# An antibody Fv against a PqqD family chaperone

The binder covers a surface where a β-sheet meets a group of helices on its target, a lasso peptide biosynthesis PqqD family chaperone from Actinomycetes. Exposed aromatic and aliphatic side chains lie there among several acidic ones. Every structure and outcome here comes from computation, and none from an experiment.

Target, possibly one domain of the protein: MKQNDQTGATRFSRASTEYGDVVLDEKKGKYWHLNETATLVLTIFQQGGNHESAVSKLVAEYNVDAATAQVDVTVLYDQLQKVGLI

Starting Fv: VH: EVQLVESGGGLVQPGGSLRLSCAASGFTFSFASMHWVRQAPGKGLEWVARISDSGTRTRYADSVKGRFTISADTSKNTAYLQMNSLRAEDTAVYYCARPNGDSLGTGIILHYWGQGTLVTVSS VL: DIQMTQSPSSLSASVGDRVTITCRASQDISHFRINYLAWYQQKPGKAPKLLIYWASSLQSGVPSRFSGSGSGTDFTLTISSLQPEDFATYYCQQLLELPWTFGQGTKVEIK

A model of the two together, with the target as the first chain:
């Protein structure tokens, strides 16, 4: 259940909600409530994916066209980077 | 300029139907949930329905479940509320509302509201 | 469902007064250190306007005389020095789970 923390605490904590994920920066005490789309995009970038991976995943799983997904992934990437989540 | 504009309200008899539209414009992030919130004359606010930012998940208040359907056309930045089997107690101003998708950490907060459209259900 | 109860239902106050409005949730509306509570201001014939989110975070463009406090089930909106433009109805809203529910409103009137 609880991950064994033999090497140190995780800086970011993450929990699922009905609306997406909530993420806490344990070091700064700040949190973000992500919707479904932002949660998916964050997960993809945290797993080492790129813009194309994120766009493809959105198009495959959500009701959205590729051009819209490309614009929104770019906006989300910039926002996530500015706040330090990626 | 960011804007939400509701349309489609009017006078309808009990048992009738109406379709409301909520056109969104000026947003730089297109993935956001859309909500309908209504206010009966002289009364408080009642959440009615939500469609998720992905467009794939819908939720309804018990008072409207089975009679109202929320949908969205993301290519037109427009959400809809199909209202069937209308009753006198559905008389209200209907607002659409959404979060600011550009604002991290507040993605479920209703930052933007339309002006509202009046639905009157009366014999 | 989570019921939200506001107190008082109405109040009369003068410009310059300190005003407090309370909101009580029927169950704890915190999760992951976030209090899922928002406050709105509504003037007659207008849509609600967001004031406070996460119980205590001030929305951009809202005057600093507005503040929110509380946690768990008990929350307070405070206007430190009431201004003429603050005469309105105020609503709290829980955001923890659907259906989202609002308090019944508090009307703030000029004395």
């Amino acid at each position: 259940m609880k991950q064994n923390d033999q090497t140190g605490a995780t800086r970011f904590s993450r929990a699922s909600t009905e609306y997406g994920d909530v993420v806490l920066d344990e070091k700064k005490g700040k949190y973000w409530h992500l919707n479904e789309t932002a949660t998916l995009v964050l997960t993809i970038f945290q797993q080492g994916g790129n813009h194309e991976s994120a766009v493809s995943k959105l198009v495959a799983e959500y009701n959205v066209d590729a051009a819209t997904a490309q614009v929104d992934v770019t906006v989300l990437y910039d926002q996530l980077q500015k706040v330090g989540l990626i | 300029e960011v804007q939400l504009v509701e349309s489609g309200g009017g006078l309808v008899q009990p048992g009738g139907s109406l379709r409301l539209s909520c056109a969104a414009s000026g947003f730089t992030f297109s993935f956001a949930s859309m909500h309908w919130v209504r206010q009966a004359p002289g009364k408080g606010l009642e959440w009615v329905a939500r469609i998720s930012d992905s467009g794939t998940r819908t939720r309804y208040a018990d008072s409207v479940k089975g009679r109202f359907t929320i949908s969205a056309d993301t290519s037109k930045n427009t959400a809809y509320l199909q209202m069937n089997s209308l009753r006198a107690e559905d008389t209200a101003v209907y607002y659409c509302a959404r979060p600011n998708g550009d604002s991290l950490g507040t993605g479920i907060i209703l930052h933007y509201w339309g002006q509202g459209t009046l639905v009157t259900v009366s014999s | 469902d989570i019921q939200m109860t506001q107190s008082p239902s109405s109040l009369s106050a003068s410009v310059g007064d300190r005003v407090t409005i309370t909101c009580r949730a029927s169950q704890d509306i915190s999760h992951f250190r976030i209090n899922y509570l928002a406050w709105y201001q509504q003037k007659p014939g207008k849509a609600p306007k967001l004031l406070i989110y996460w119980a205590s975070s001030l929305q951009s463009g809202v005057p600093s005389r507005f503040s929110g406090s509380g946690s768990g089930t008990d929350f307070t909106l405070t206007i430190s020095s009431l201004q003429p433009e603050d005469f309105a109805t105020y609503y709290c809203q829980q955001l923890l789970e659907l259906p989202w529910t609002f308090g019944q409103g508090t009307k703030v009137e000029i004395k």

Numbering is sequential along each chain. Binder residues are marked heavy or light, and unmarked residues are the target's. Each mutant is built on, and compared with, the reference, meaning the best design so far.

## Heavy F29I, F31E and R50K

Heavy F29 rests on D72, V75 and L76, heavy F31 on T37, L58, V64 and D72, and heavy R50 on Y19. Predicted affinity is lower. The mutant has no reliable pose, so its contacts cannot be read, but a glutamate between hydrophobic residues and acidic D72 is a plausible liability.

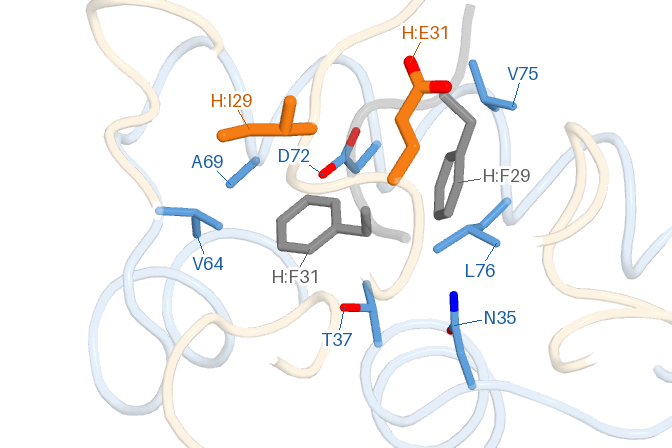
Heavy F31E and F29I near T37, V64, D72 and L76, with old side chains gray, new ones orange and target residues blue. Each close-up shows one of several predicted models, with close polar atoms joined by dashes; the text goes by what most predictions agree on, which may be fewer bonds.

## Heavy T106S and light H31W

Heavy T106 grazes H33, while light H31 has no lasting contact. The pair raises predicted affinity and becomes the reference. The serine remains peripheral, but light W31 now lies on A15, T17 and V22. Its broad ring covering the sheet probably explains the gain, though neither edit is tried alone.

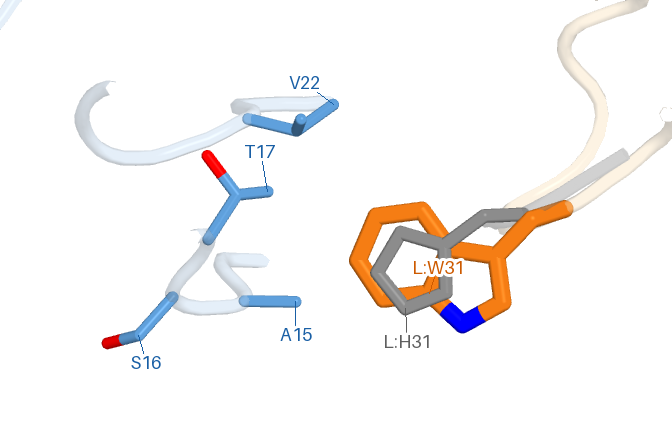
Light H31W with A15, T17 and V22.

## Heavy G105R, light F32L and R33G

Heavy G105 skirts Y31, W32 and H33. Light F32 covers S13, R14, A15, V22 and L24, and light R33 touches L24 and pairs with E26. Predicted affinity falls. Heavy R105 reaches Y31 and W32, but light L32 leaves its patch for Y31, the E26 salt bridge goes, and heavy G107 and I108 release H33. These losses likely outweigh the additions.

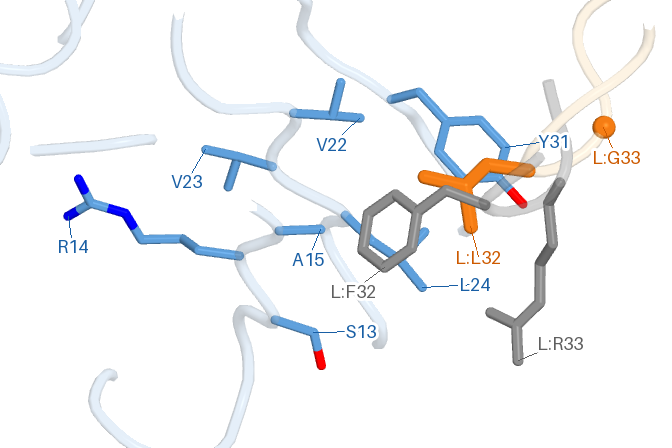
Light F32L and R33G with S13, A15, V22, L24 and Y31.

## Heavy R59H, S106L and light R33I

Heavy R59 and light R33 form salt bridges to E18 and E26 respectively, and heavy S106 brushes H33. The mutant comes out lower in predicted affinity. Heavy H59 hardly reaches E18, heavy L106 adds nothing evident, and light I33 turns to Y31. Giving up both charge pairs is the likely cost.

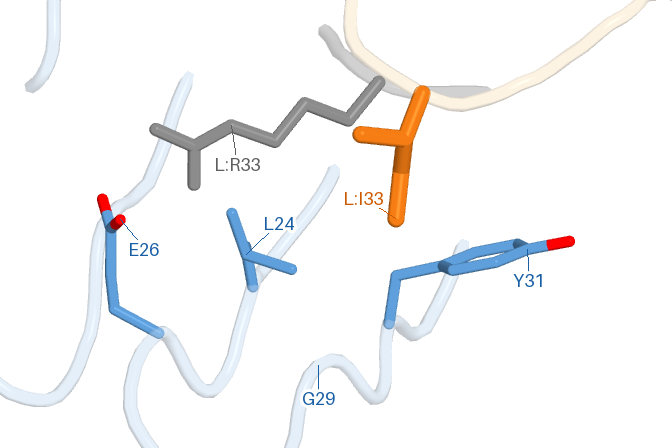
Light R33I with L24, E26 and Y31.

## Light F32L and I34N

Light F32 spans the sheet from S13 to L24, and light I34 leans on Y31. Predicted affinity drops. Light N34 still meets Y31, but light L32 again abandons the sheet patch, keeping only a backbone hydrogen bond to Y31. A flat ring seems to suit that patch better than leucine.

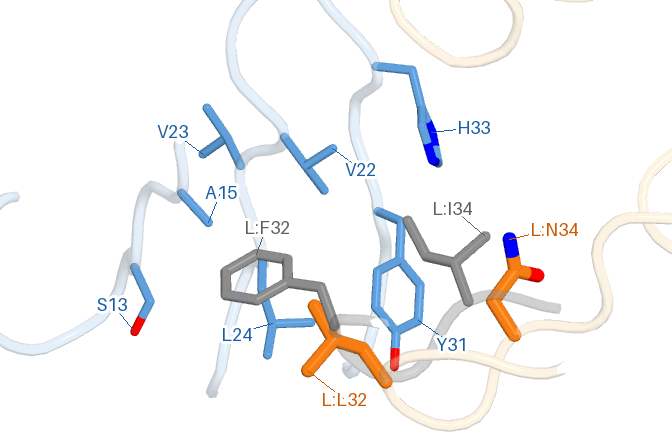
Light F32L and I34N with A15, V22, L24 and Y31.

## Heavy R57K

Heavy R57 makes a salt bridge with E36. With lysine, predicted affinity is higher, and this mutant becomes the reference. Heavy K57 keeps the bridge and hydrogen bonds to the E18 backbone, while heavy L104 gains a backbone bond with N35. The smaller charged group may fit better between E18 and E36.

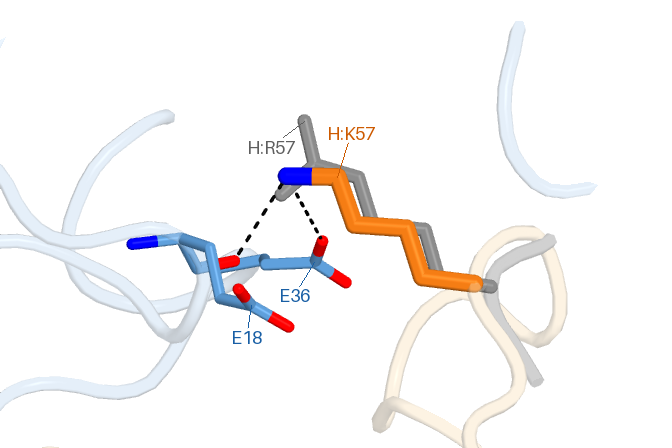
Heavy R57K with E18 and E36.

## Heavy L104F

Heavy L104 sits in a pocket of W32, L34, Q79 and L80, with its backbone bonded to N35 and Q79. Phenylalanine lowers predicted affinity. The ring touches the same pocket residues, but both hydrogen bonds disappear, suggesting that its bulk displaces the loop.

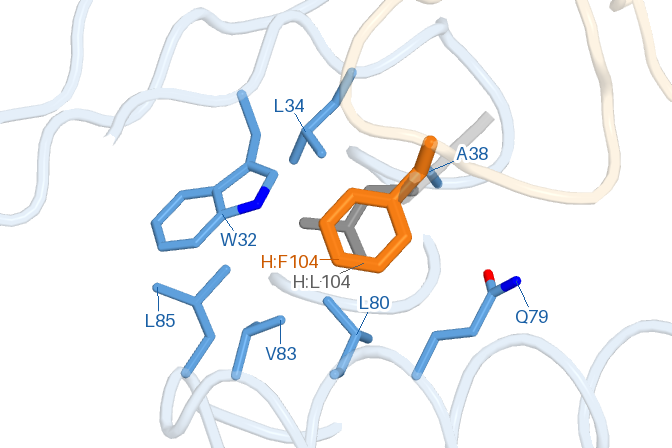
Heavy L104F with W32, L34, Q79 and L80.

## Heavy L104M

Methionine replaces the same leucine in the W32, L34, Q79 and L80 pocket. Predicted affinity is again lower. Heavy M104 also reaches L76, yet loses the same backbone bonds. Leucine's compact, branched shape appears to matter beyond hydrophobicity alone.

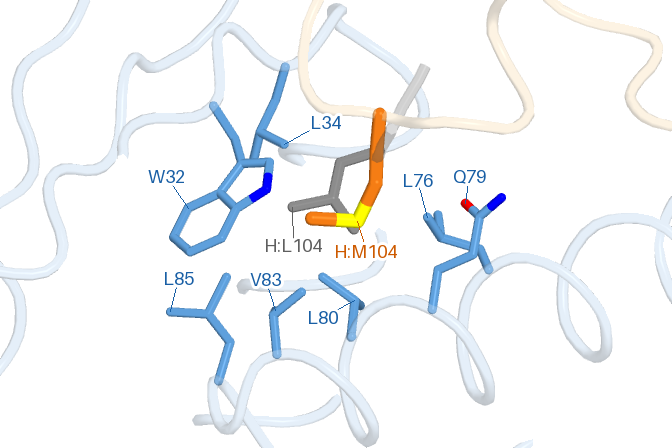
Heavy L104M with W32, L34, L76, Q79 and L80.

## Heavy F29I, G101A and G105L

Heavy F29 lies on D72, V75 and L76, the heavy G101 backbone bonds to Q79, and heavy G105 touches the target only lightly. Predicted affinity rises, and all three edits enter the reference. Heavy I29 keeps the same partners, while heavy A101 and L105 make little contact. Heavy L104 now pairs with the H33 backbone, heavy F31 reaches T68 and light I34 reaches V22. Replacing flexible glycines may steady CDR-H3, but no edit is isolated.

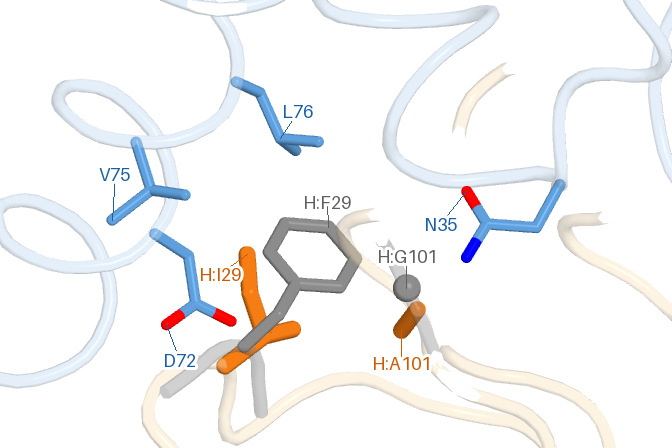
Heavy F29I and G101A with N35, D72, V75 and L76.

## Heavy T56R, N100D and L104F

Heavy T56 grazes E61, heavy N100 has no stable partner, and heavy L104 fills its pocket while bonding to H33. The result is lower predicted affinity. Heavy R56 gains a salt bridge to E61 and heavy D100 stays unengaged, but heavy F104 moves out to T37, A38 and L76. The vacated pocket probably costs more than the bridge returns.

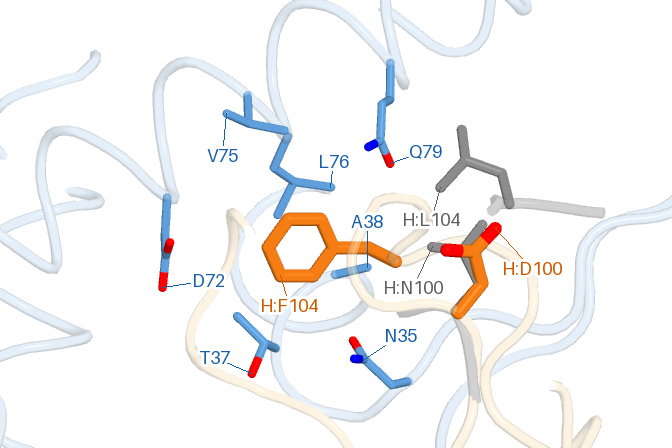
Heavy L104F and N100D with N35, T37, A38 and L76, the old binder overlaid on the new pose.

## Heavy T56R, L104F and light F32Y

Heavy T56 is just within reach of E61, heavy L104 occupies the pocket, and light F32 covers S13, R14, A15 and V22. Predicted affinity is far lower. Heavy R56 pairs with E61 and heavy F104 stays in the pocket, but light Y32 shifts to Y31 and neighboring light-chain contacts lapse. The larger rings together may unsettle the fit.

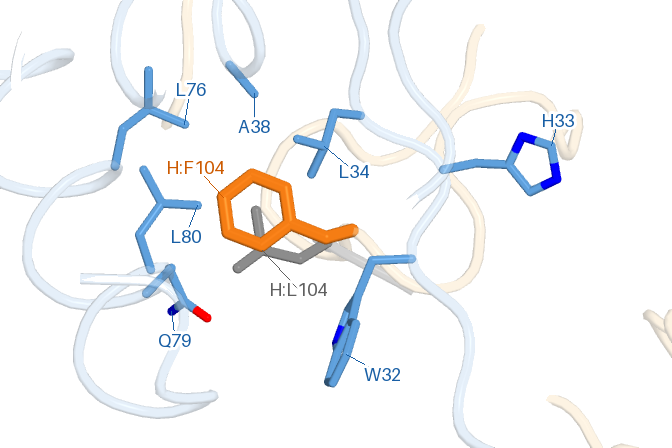
Heavy L104F with W32, H33, L34, Q79 and L80.

## Heavy S103Y and G107R

Heavy S103 brushes H33, and heavy G107 bonds to it backbone to backbone. Predicted affinity falls steeply. Neither new side chain finds much to hold, and heavy positions 104 and 107 both lose their H33 bonds. This close backbone approach probably leaves little room for bulk.

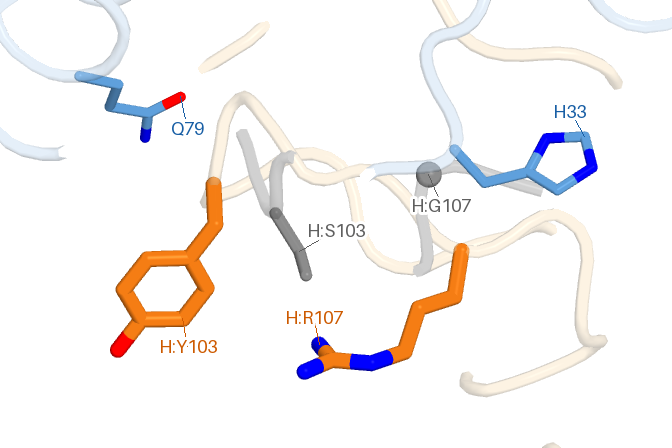
Heavy G107R and S103Y with H33 and Q79.

## Heavy S52N, T56R and L104F

Heavy S52 and T56 make glancing contact with E36 and E61 respectively, while heavy L104 holds the pocket and H33. Here predicted affinity is much lower. Heavy N52 bonds to E36 and heavy R56 to E61, but heavy F104 slips out to A38 and L76. Added polar contacts apparently cannot replace the buried leucine.

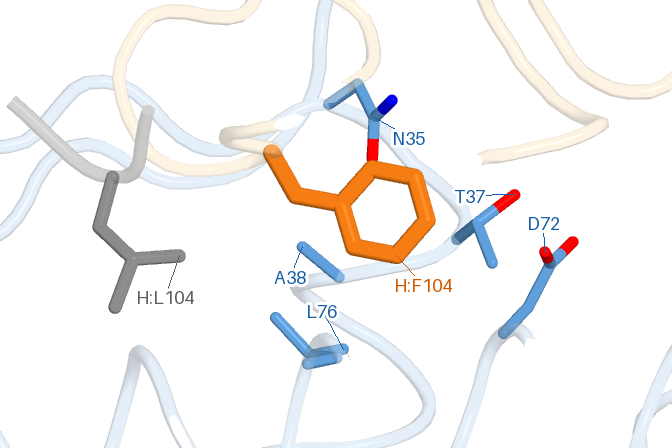
Heavy L104F with N35, A38 and L76, the old binder overlaid on the new pose.

## Heavy D53S, S54M and L104N

Heavy D53 hydrogen bonds along N35, E36 and T37, heavy S54 touches Y62, and heavy L104 fills the pocket. A large drop in predicted affinity follows. Heavy M54 spreads over more surface, but heavy S53 bonds only to T37, and heavy N104 leaves the hydrophobic lining to bond with N35 and Q79. The heavy K57 salt bridge also goes. The empty pocket and thinner polar network likely both contribute.

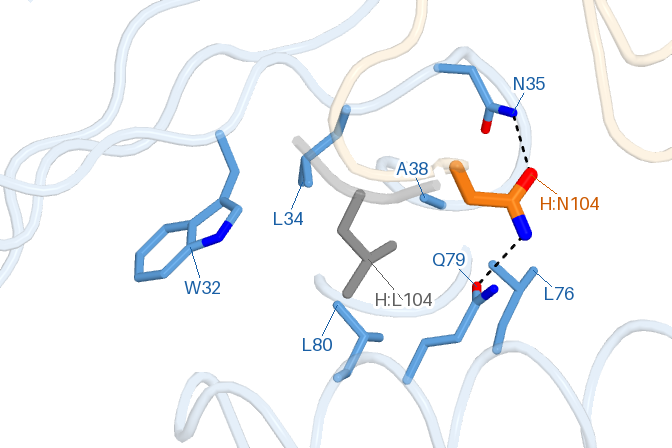
Heavy L104N with W32, L34, N35, L76 and Q79.

## Heavy T28S and light L98V

Heavy T28 skims V71, D72 and V75, while light L98 rests on Y19 and bonds to it through its backbone. Predicted affinity declines. Heavy S28 stays marginal and light V98 nearly loses Y19. That may contribute, although heavy F31 and D53 also shed contacts.

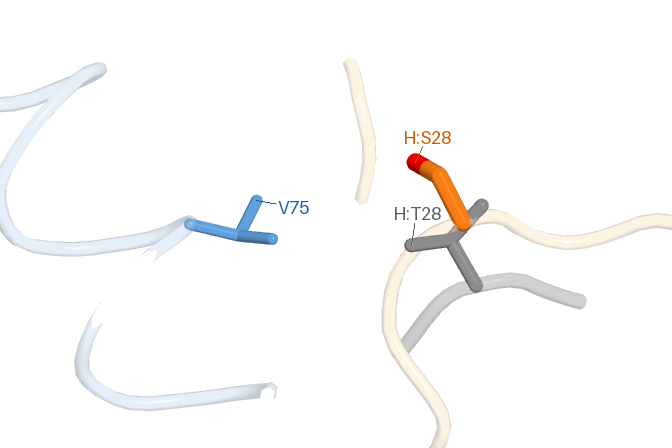
Heavy T28S with V75.

## Heavy T56R, light F32Y and L98T

Heavy T56 grazes E61, light F32 covers the sheet patch, and light L98 holds Y19. Predicted affinity is essentially unchanged, so the reference stands. Light Y32 stays on the patch this time, bonding to S13 and the R14 backbone, and heavy R56 bonds to the E61 backbone. These gains may offset light T98's weak hold on Y19. The earlier steep drop with heavy R56 and light Y32 therefore seems to depend on heavy F104.

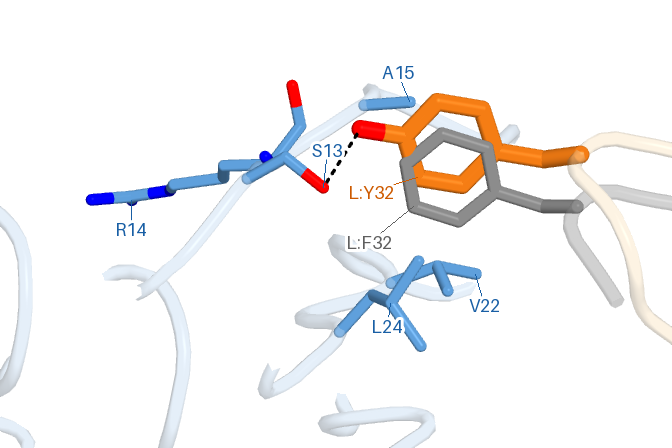
Light F32Y with S13, R14, A15 and V22.

## Heavy D53N, light F32W and W100F

Heavy D53 grips N35 through T37, light F32 lies on the sheet, and light W100 both touches and hydrogen bonds to Y19. The mutant is far lower in predicted affinity. Light W32 extends to V23 and L24, but light F100 cannot make the Y19 bond, and heavy N53 bonds only to T37. Aspartate probably suits this helix start better, accepting hydrogen bonds from its backbone despite the nearby charge of E36.

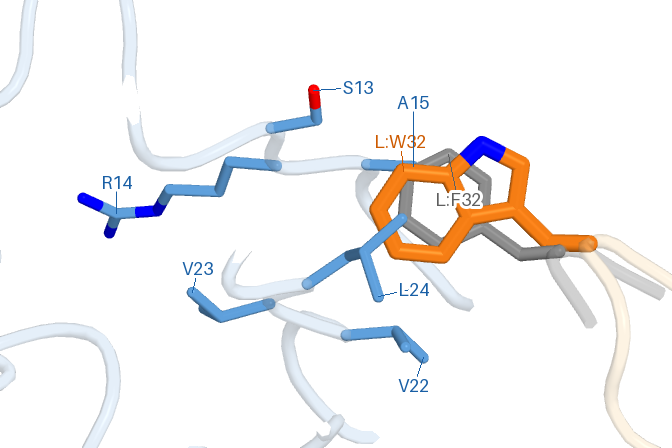
Light F32W with S13, A15, V22, V23 and L24.

## What this target wants

The best design carries heavy F29I, R57K, G101A, G105L and T106S with light H31W. Its predicted affinity is far higher than the starting design's, and its interface is modelled with confidence.

Final Fv: VH: EVQLVESGGGLVQPGGSLRLSCAASGFTISFASMHWVRQAPGKGLEWVARISDSGTKTRYADSVKGRFTISADTSKNTAYLQMNSLRAEDTAVYYCARPNADSLLSGIILHYWGQGTLVTVSS VL: DIQMTQSPSSLSASVGDRVTITCRASQDISWFRINYLAWYQQKPGKAPKLLIYWASSLQSGVPSRFSGSGSGTDFTLTISSLQPEDFATYYCQQLLELPWTFGQGTKVEIK

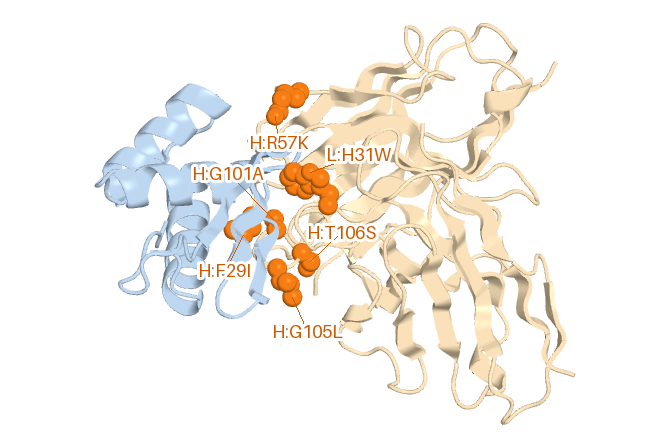
The final complex, with the target pale blue, the binder pale orange and changed side chains as orange spheres.

The predictions favor leucine at heavy 104 in the W32, L34, Q79 and L80 pocket, with glycine at heavy 107 allowing backbone pairing to H33. They favor aromatic rings at light 31 and 32 across the sheet, and hydrophobic residues at heavy 29 and 31 against the helices. Light L98 and W100 hold Y19.

Among polar contacts, they favor aspartate at heavy 53 beside N35 through T37, lysine at heavy 57 for E36, and arginines at heavy 59 and light 33 for E18 and E26. Most of these preferences rest on combined edits, and only those at heavy 57 and 104 are tested singly.

They disfavor phenylalanine, methionine or asparagine at heavy 104, bulk at heavy 103 and 107 together, leucine at light 32, and probably an acid at heavy 31. Extra contacts to E61 never compensate for disturbing the pocket in these models.